# Exploring substitutions in a nanobody against a polyketide synthase thioesterase domain

The target is a thioesterase domain-containing polyketide synthase protein from Actinomycetes: MNEPPAGPDVCVCFPAAGGGGATLALLRDIAARRGMTVLALSNAESVADFDSGRWKDRAVQEVRRAVADTSGRRVVLAGHSMGGLSAICLHAALGTRMSVPTGVLVINTPCPDSSGRIPTMSQLPDREIAQVLAHDGFPPELLDDEDMLAEIAHGLRRDAVVADRLAEVIGSADHLDRLHVLSGRDDRFIPPERCAAWRHRVSEEFHLTITPGRHALDATHTAAVERALDGLLAATPYREAAA

The starting binder is a 126-residue nanobody: QVQLQESGGGLVQAGGSLRLSCAASGNISRIKVMGWYRQAPGKERELVASISSRGITNYADSVKGRFTISRDNAKNTVYLQMNSLKPEDTAVYYCAAADYWLSGDAIEYPGAWRYWGQGTQVTVSS

Modelled complex:
């Protein structure tokens, strides 16, 4: 009666702007080794996709399908950079639409300031975007090709406009009950102080880890991500049985 | 809300010892980590030592083997025993606390901590 039904917990993963195959691969592998069902979901495609509620409806339905109406499961949401903002927004939607216990892990995700703003690429010229990418180890041959850089930068700006909107919404929302934050010490785009600011938006359980690493999430972050996910699972209890 | 009150600072000759105390009051049951920082004139605050609610300690390299952090849960007080003091240990010492977990390098960032004491002066004369 007090044990949850059989079935794995669910990990929902959201990528950074422009991409996230390698980022999602790391998160997927770590979660799969823990026996979790892994959902790799997309960020909203546009501000209209987000503001209309269509992205939220799709994401909630994917979670419903993965939980398969089994009580006692947990859902953890993990996101890299802008994907962390998506995870927070989905967490809020799950709180109003489902009774599933949820926890959130954000990795190199900026906390909105008092005006609801974050550091953003949405208005950066191609050259400045290239500088950010080069610092993160992006292949220089792709950055040196002007047409390729323009294509990469266009995609990143499109995603950054969505991230700016998510930050604005989160900046005006209620506090989270729990949040685990992982910040790369050497992240020049989203400095650790900006990630530490999440402590002001969490009411019950907050955890901040700062570890060596840049903005791009790679194999050097594996141990820190594993510990953060394990800590989040330990802090996300199964729903109590009725007395 | 947590209040931190330091005591035990003062003037001591090089080679001497001091014991700093930090008494915590208020909503202290949720405190996950406490620590000592110091700030010498013209310098940034730096971590000296930390202790978690589970007893895990960390020390700055410059004080390892000389300083010991400890916690008395019955008195809700954290201590910094400072032995073999050197003139370069001269600083204002601040107690800090957080009611959330700080892991990895996070303990070294002053902006990551929520609660701070007023500071107590330690002066080590040669």

Numbering runs sequentially along each chain, with no antibody scheme, so every residue numbered above 126 belongs to the target. All structures and binding effects here are model predictions, and experiments could show something different.

The site centres on a target strand running from Glu205 to Thr211, together with nearby loops and helical residues including Pro192, Ala196 and Arg199. The nanobody's CDR3 loop lies alongside that strand, where Trp101, Ser103 and Asp105 form backbone-to-backbone hydrogen bonds with Phe206, Leu208 and Ile210. Asp105 also makes a salt bridge with the target's Arg185.

Each candidate carries one substitution and is compared with the baseline, the best design up to that point.

## Tyr100Asn

Is the Tyr100Asn variant predicted to bind more tightly than the baseline? No, far less tightly. The binder's Tyr100 rests against the target's Arg199 and Phe206, whereas asparagine reaches only Phe206. A short polar side chain is probably a poor replacement for a broad ring that can cover both.

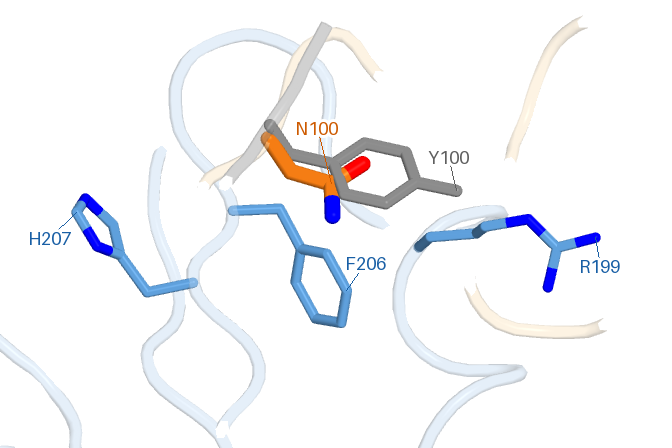
Tyr100Asn beside Arg199, Phe206 and His207, with the old side chain in gray, the new one in orange and target residues in blue. Throughout, dashed lines are the polar contacts of just the one model drawn; the text goes by what most predictions agree on, which may be fewer bonds.

## Tyr100Ile

What's the likely effect of Tyr100Ile? A large predicted loss in binding. Isoleucine still touches Arg199 and Phe206, but two hydrogen bonds to the target backbone disappear, from the binder's Arg30 to Glu204 and from Arg114 to Arg199. Taken with the asparagine result, this suggests that tyrosine's shape or hydroxyl matters, and hydrophobic contact alone is not enough.

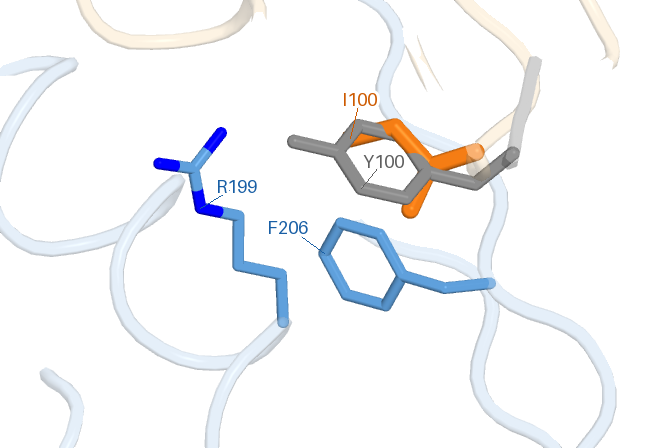
Tyr100Ile with the target's Arg199 and Phe206.

## Ser103Leu

Is modelled binding enhanced by Ser103Leu? No, it is diminished. Both residues make backbone hydrogen bonds with Leu208 and Ile210 and sit against Thr209, so the contacts don't explain the drop. A small polar side chain may simply be a better neighbour for that threonine.

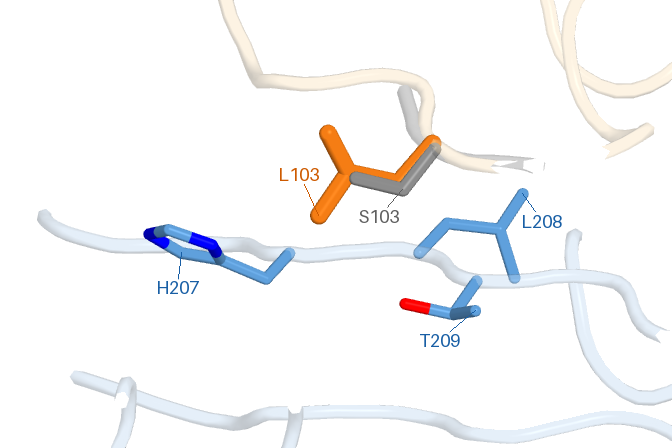
Ser103Leu with the target's His207, Leu208 and Thr209.

## Ala106Tyr

Between the Ala106Tyr variant and the baseline, which is expected to bind more tightly? The baseline, by a wide margin. Alanine's methyl group nestles against the target's Leu208 and Ile210, while the tyrosine variant cannot be placed on the target reliably. There may be no room for a ring here.

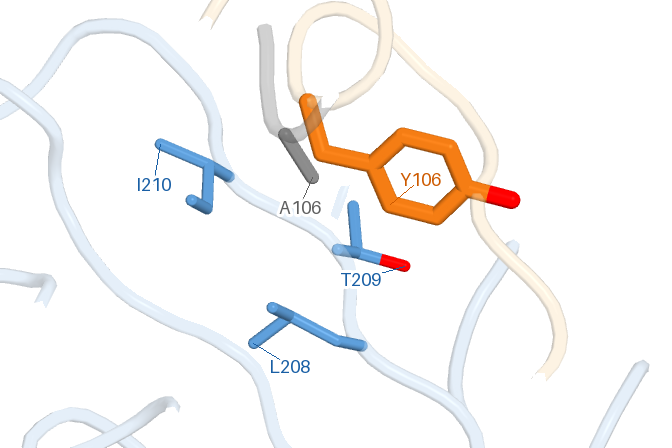
Ala106Tyr with the target's Leu208, Thr209 and Ile210.

## Arg114Pro

If the baseline acquires Arg114Pro, which way does predicted binding move? Downward. Arg114 donates a hydrogen bond to the backbone of the target's Arg199, and proline makes no lasting contact. The bonds from the binder's Gly111 to Arg199 and Arg30 to Glu204 also go, so proline's rigid backbone may be disturbing the loop more widely.

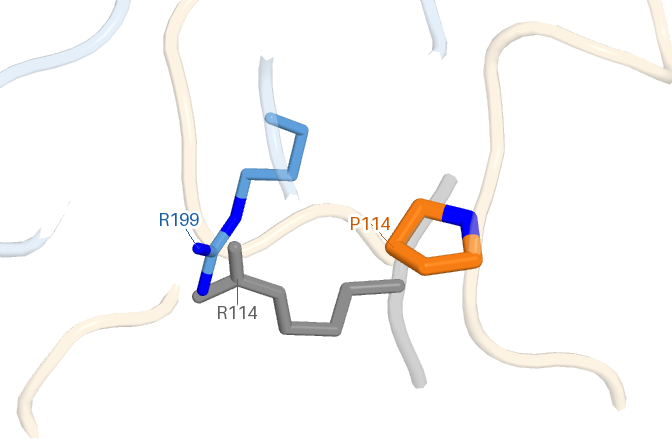
Arg114Pro with the target's Arg199.

## Trp101Ile

Does Trp101Ile confer better recognition of the target? Yes, predicted recognition improves. Isoleucine keeps tryptophan's backbone hydrogen bonds with Phe206 and Leu208 and its contact with His207, so the contacts offer no clear reason. Tryptophan may be bulkier than this spot needs. The Ile101 design becomes the baseline.

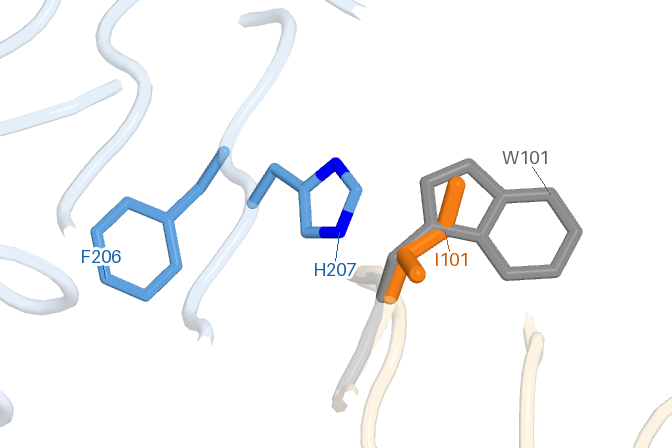
Trp101Ile with the target's Phe206 and His207.

## Ala112Trp

Does the Ala112Trp variant bind more tightly than the baseline in the model? No, less tightly. Ala112 only grazes Ala196, Arg199 and Leu208, while tryptophan presses against all three as well as Pro192, Glu193 and Ile210. Meanwhile, the binder's Tyr109 loses its contacts with Pro192, Glu193 and Ile210. The large ring appears to take its neighbour's place, a reminder that more contact at one position can come at a cost elsewhere.

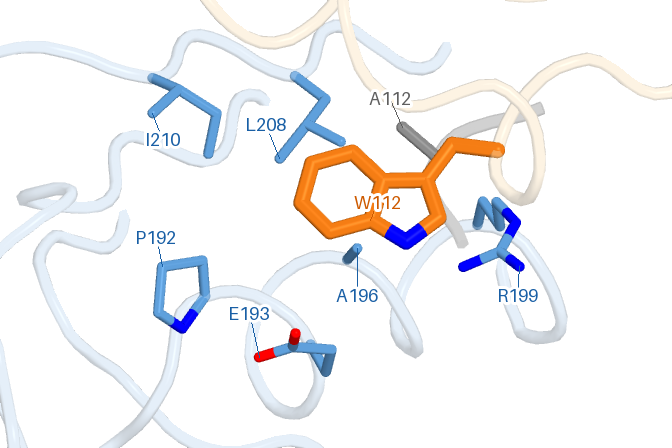
Ala112Trp with the target's Pro192, Glu193, Ala196, Arg199, Leu208 and Ile210.

## Leu102Asn

What is Leu102Asn likely to do? It brings a large predicted loss in binding. The binder's Leu102 lies against the target's Leu208, and with asparagine there, no dependable binding arrangement emerges. An amide is similar in size to leucine's side chain, but presumably makes a poor partner for this nonpolar surface.

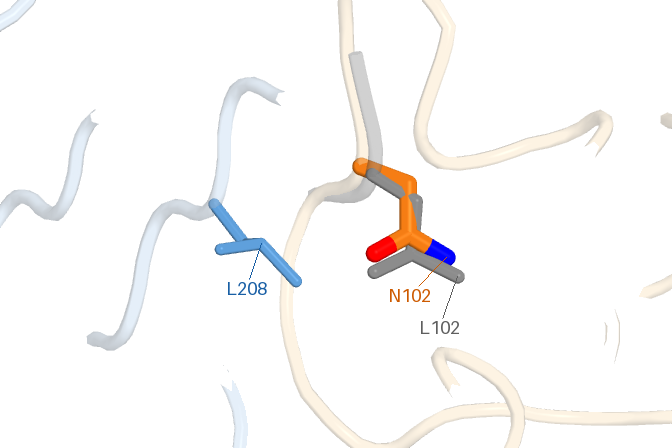
Leu102Asn with the target's Leu208.

## Leu102Ile

Is binding expected to be enhanced by Leu102Ile? No, diminished. Isoleucine only brushes Leu208, and the binder's Tyr109 loses contact with Glu193. The two side chains are isomers, but isoleucine branches closer to the backbone, which may keep its bulk from reaching the target.

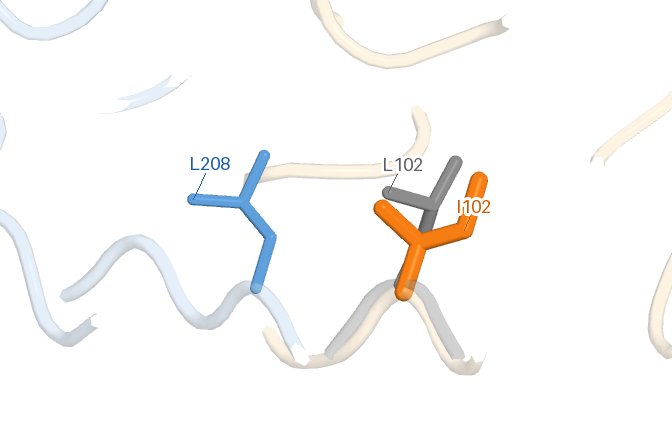
Leu102Ile with the target's Leu208.

## Leu102Tyr

Which has the tighter predicted binding, the Leu102Tyr variant or the baseline? The baseline, by far. Leucine's contact with Leu208 gives way to a complex whose arrangement is uncertain. With polar, differently branched and larger replacements all faring worse, position 102 seems to depend on leucine's shape as well as its hydrophobicity.

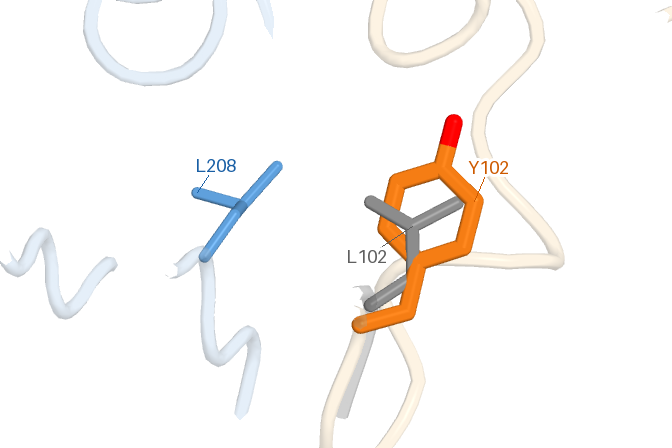
Leu102Tyr with the target's Leu208.

## Ala106Leu

Suppose the baseline gains Ala106Leu: where does modelled binding go? Sharply downward. Leucine might seem a natural partner for Leu208 and Ile210, which alanine touches, yet the variant has no trustworthy placement on the target. As with tyrosine, the likely problem is space.

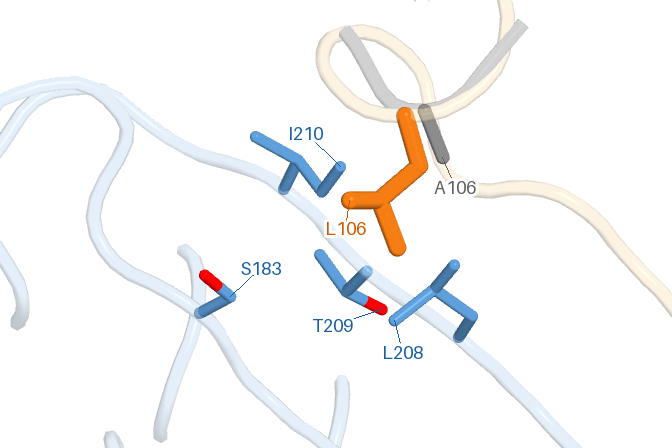
Ala106Leu laid onto the baseline's pose, with the target's Ser183, Leu208, Thr209 and Ile210.

## Ala106Pro

Does Ala106Pro improve recognition of the target? No, predicted recognition becomes much worse. The model again fails to settle on a bound position, leaving no clear counterpart to alanine's contacts with Leu208 and Ile210. Proline is compact, but its ring adds bulk and restricts the backbone right beside the binder's strand-pairing Asp105, and either effect could spoil the fit.

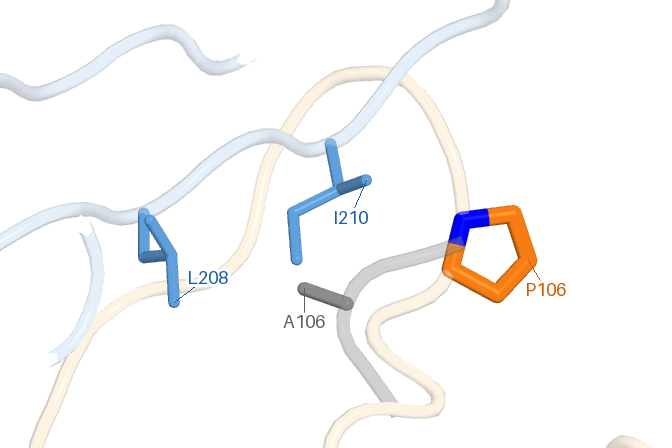
Ala106Pro laid onto the baseline's pose, with the target's Leu208 and Ile210.

## Ala106Tyr with Ile101 in place

Is Ala106Tyr predicted to tighten binding now that the baseline carries Ile101? No, it greatly weakens it. Where alanine meets Leu208 and Ile210, tyrosine once more leaves the complex poorly defined. The change at position 101 does not appear to make any room at 106.

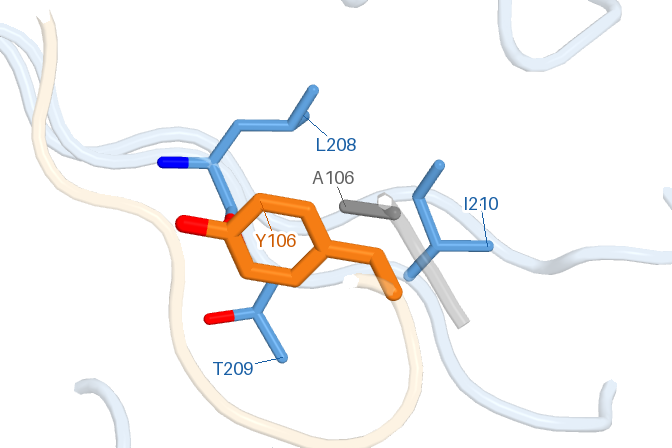
Ala106Tyr with the target's Leu208, Thr209 and Ile210.

## Arg30Ser

What's the likely effect of Arg30Ser? No real change in predicted binding. Arg30, in CDR1, hydrogen-bonds to the backbone of the target's Glu204, whereas serine makes no consistent contact. That bond seems dispensable, so its loss probably does not explain the Tyr100Ile or Arg114Pro results. The baseline keeps Arg30.

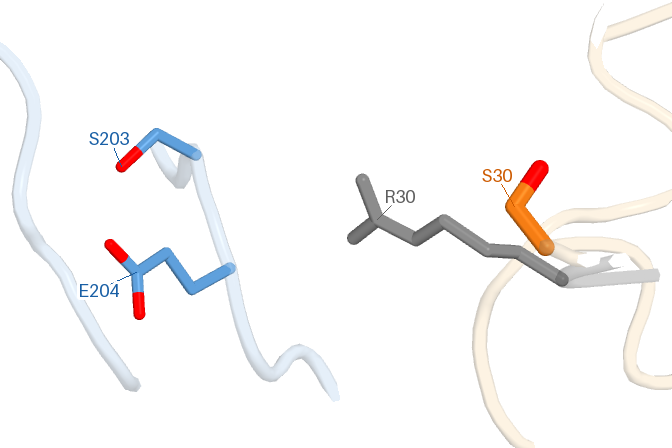
Arg30Ser with the target's Ser203 and Glu204.

## Ala112Leu

Is computed binding enhanced by Ala112Leu? Yes, it is. Like alanine, leucine touches Ala196, Arg199 and Leu208 only lightly, and it also skims Ile210. Elsewhere, the binder's Arg30 gains a hydrogen bond to the Ser203 backbone and a salt bridge with Glu204, while Arg114 loses its bond to Arg199.

The binder's Tyr109 gives up Pro192 and Glu193 but keeps Ile210, which it loses with tryptophan at 112. Leucine may fill spare space with less crowding, though so many shifts leave the cause uncertain. Leu112 joins Ile101 in the baseline.

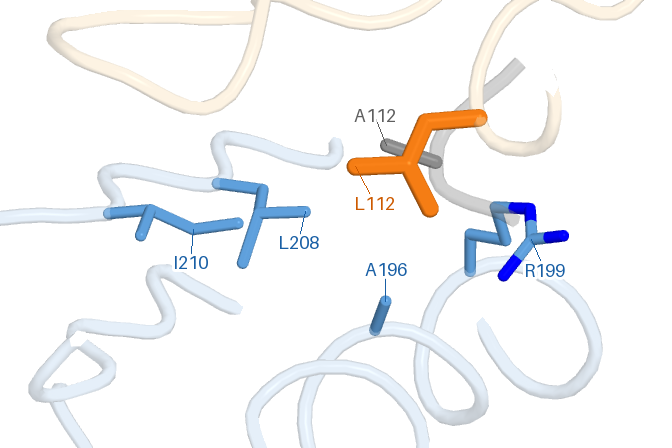
Ala112Leu with the target's Ala196, Arg199, Leu208 and Ile210.

## Ile101Phe

Compare the Ile101Phe variant with the baseline: which is predicted to bind more tightly? The variant. Phenylalanine preserves the backbone bonds with Phe206 and Leu208 and the contact with His207, and also reaches Glu205. The binder's Leu112 now sits firmly against Leu208 as well. A single flat ring may span Glu205 and His207 in a way that neither isoleucine nor the larger tryptophan does. Phe101 is carried forward.

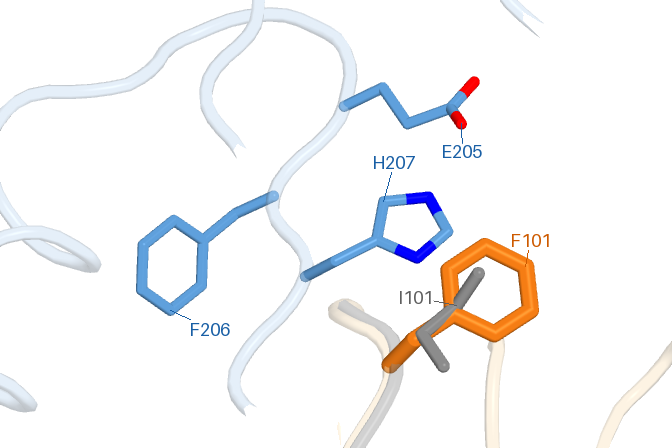
Ile101Phe with the target's Glu205, Phe206 and His207.

## Phe101Leu

If the baseline takes on Phe101Leu, which way is binding expected to move? Downward. Leucine retains the backbone bonds and the His207 contact but no longer reaches Glu205. A new hydrogen bond from the binder's Ser103 to His207 is not enough to compensate, which supports the idea that phenylalanine's coverage of the strand is useful. Phe101 stays.

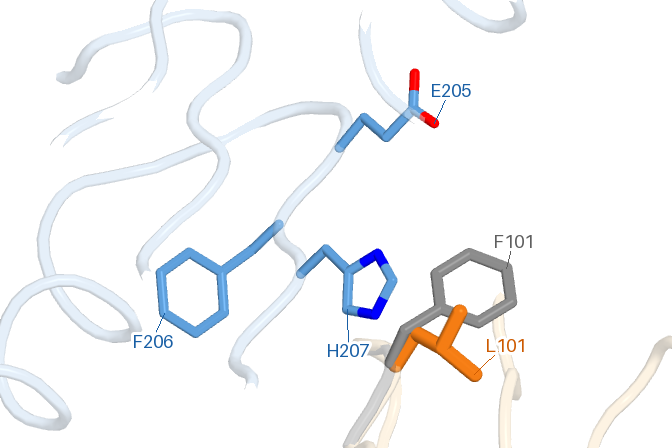
Phe101Leu with the target's Glu205, Phe206 and His207.

## The best design and what the target wants

The best design differs from the start by Trp101Phe+Ala112Leu: QVQLQESGGGLVQAGGSLRLSCAASGNISRIKVMGWYRQAPGKERELVASISSRGITNYADSVKGRFTISRDNAKNTVYLQMNSLKPEDTAVYYCAAADYFLSGDAIEYPGLWRYWGQGTQVTVSS

Its predicted binding is far better than the starting nanobody's, and its interface is modelled with confidence. Around the CDR3 strand pairing, the binder's Tyr100 hydrogen-bonds to Arg199, Arg30 bonds to the Ser203 backbone, and Arg54 in CDR2 forms a salt bridge with Glu205.

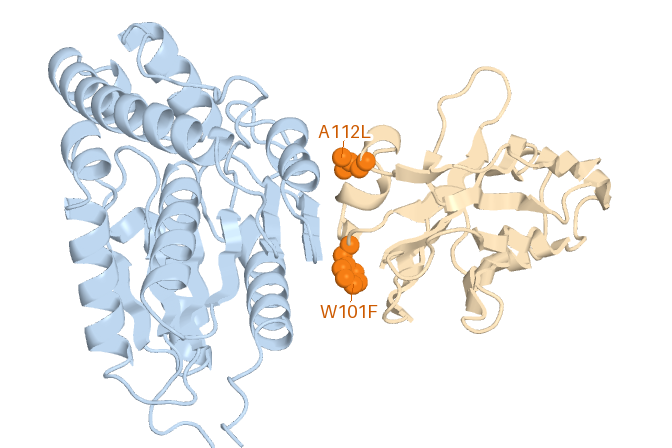
The whole final complex, with the target in pale blue, the binder in pale orange and the side chains that differ from the start as orange spheres.

The predictions favor a binder that pairs its backbone with the target's Phe206, Leu208 and Ile210 through positions 101, 103 and 105. Along that stretch, they prefer tyrosine at 100 against Arg199 and Phe206, phenylalanine at 101 across Glu205 and His207, and serine over leucine at 103. Asp105's salt bridge with Arg185 is present in both the starting and best designs, though no substitution tests it.

The target's nonpolar Leu208 and Ile210 appear to call for carefully sized partners: leucine at 102, alanine at 106 and a medium-sized leucine at 112, with Tyr109 still resting on Ile210. Position 30 looks more forgiving, since serine does about as well as arginine where it is tried.

The changes to avoid, by these predictions, are losing the tyrosine at 100, altering the shape or polarity of Leu102, adding bulk at 106, putting tryptophan at 112, and introducing proline at 106 or 114.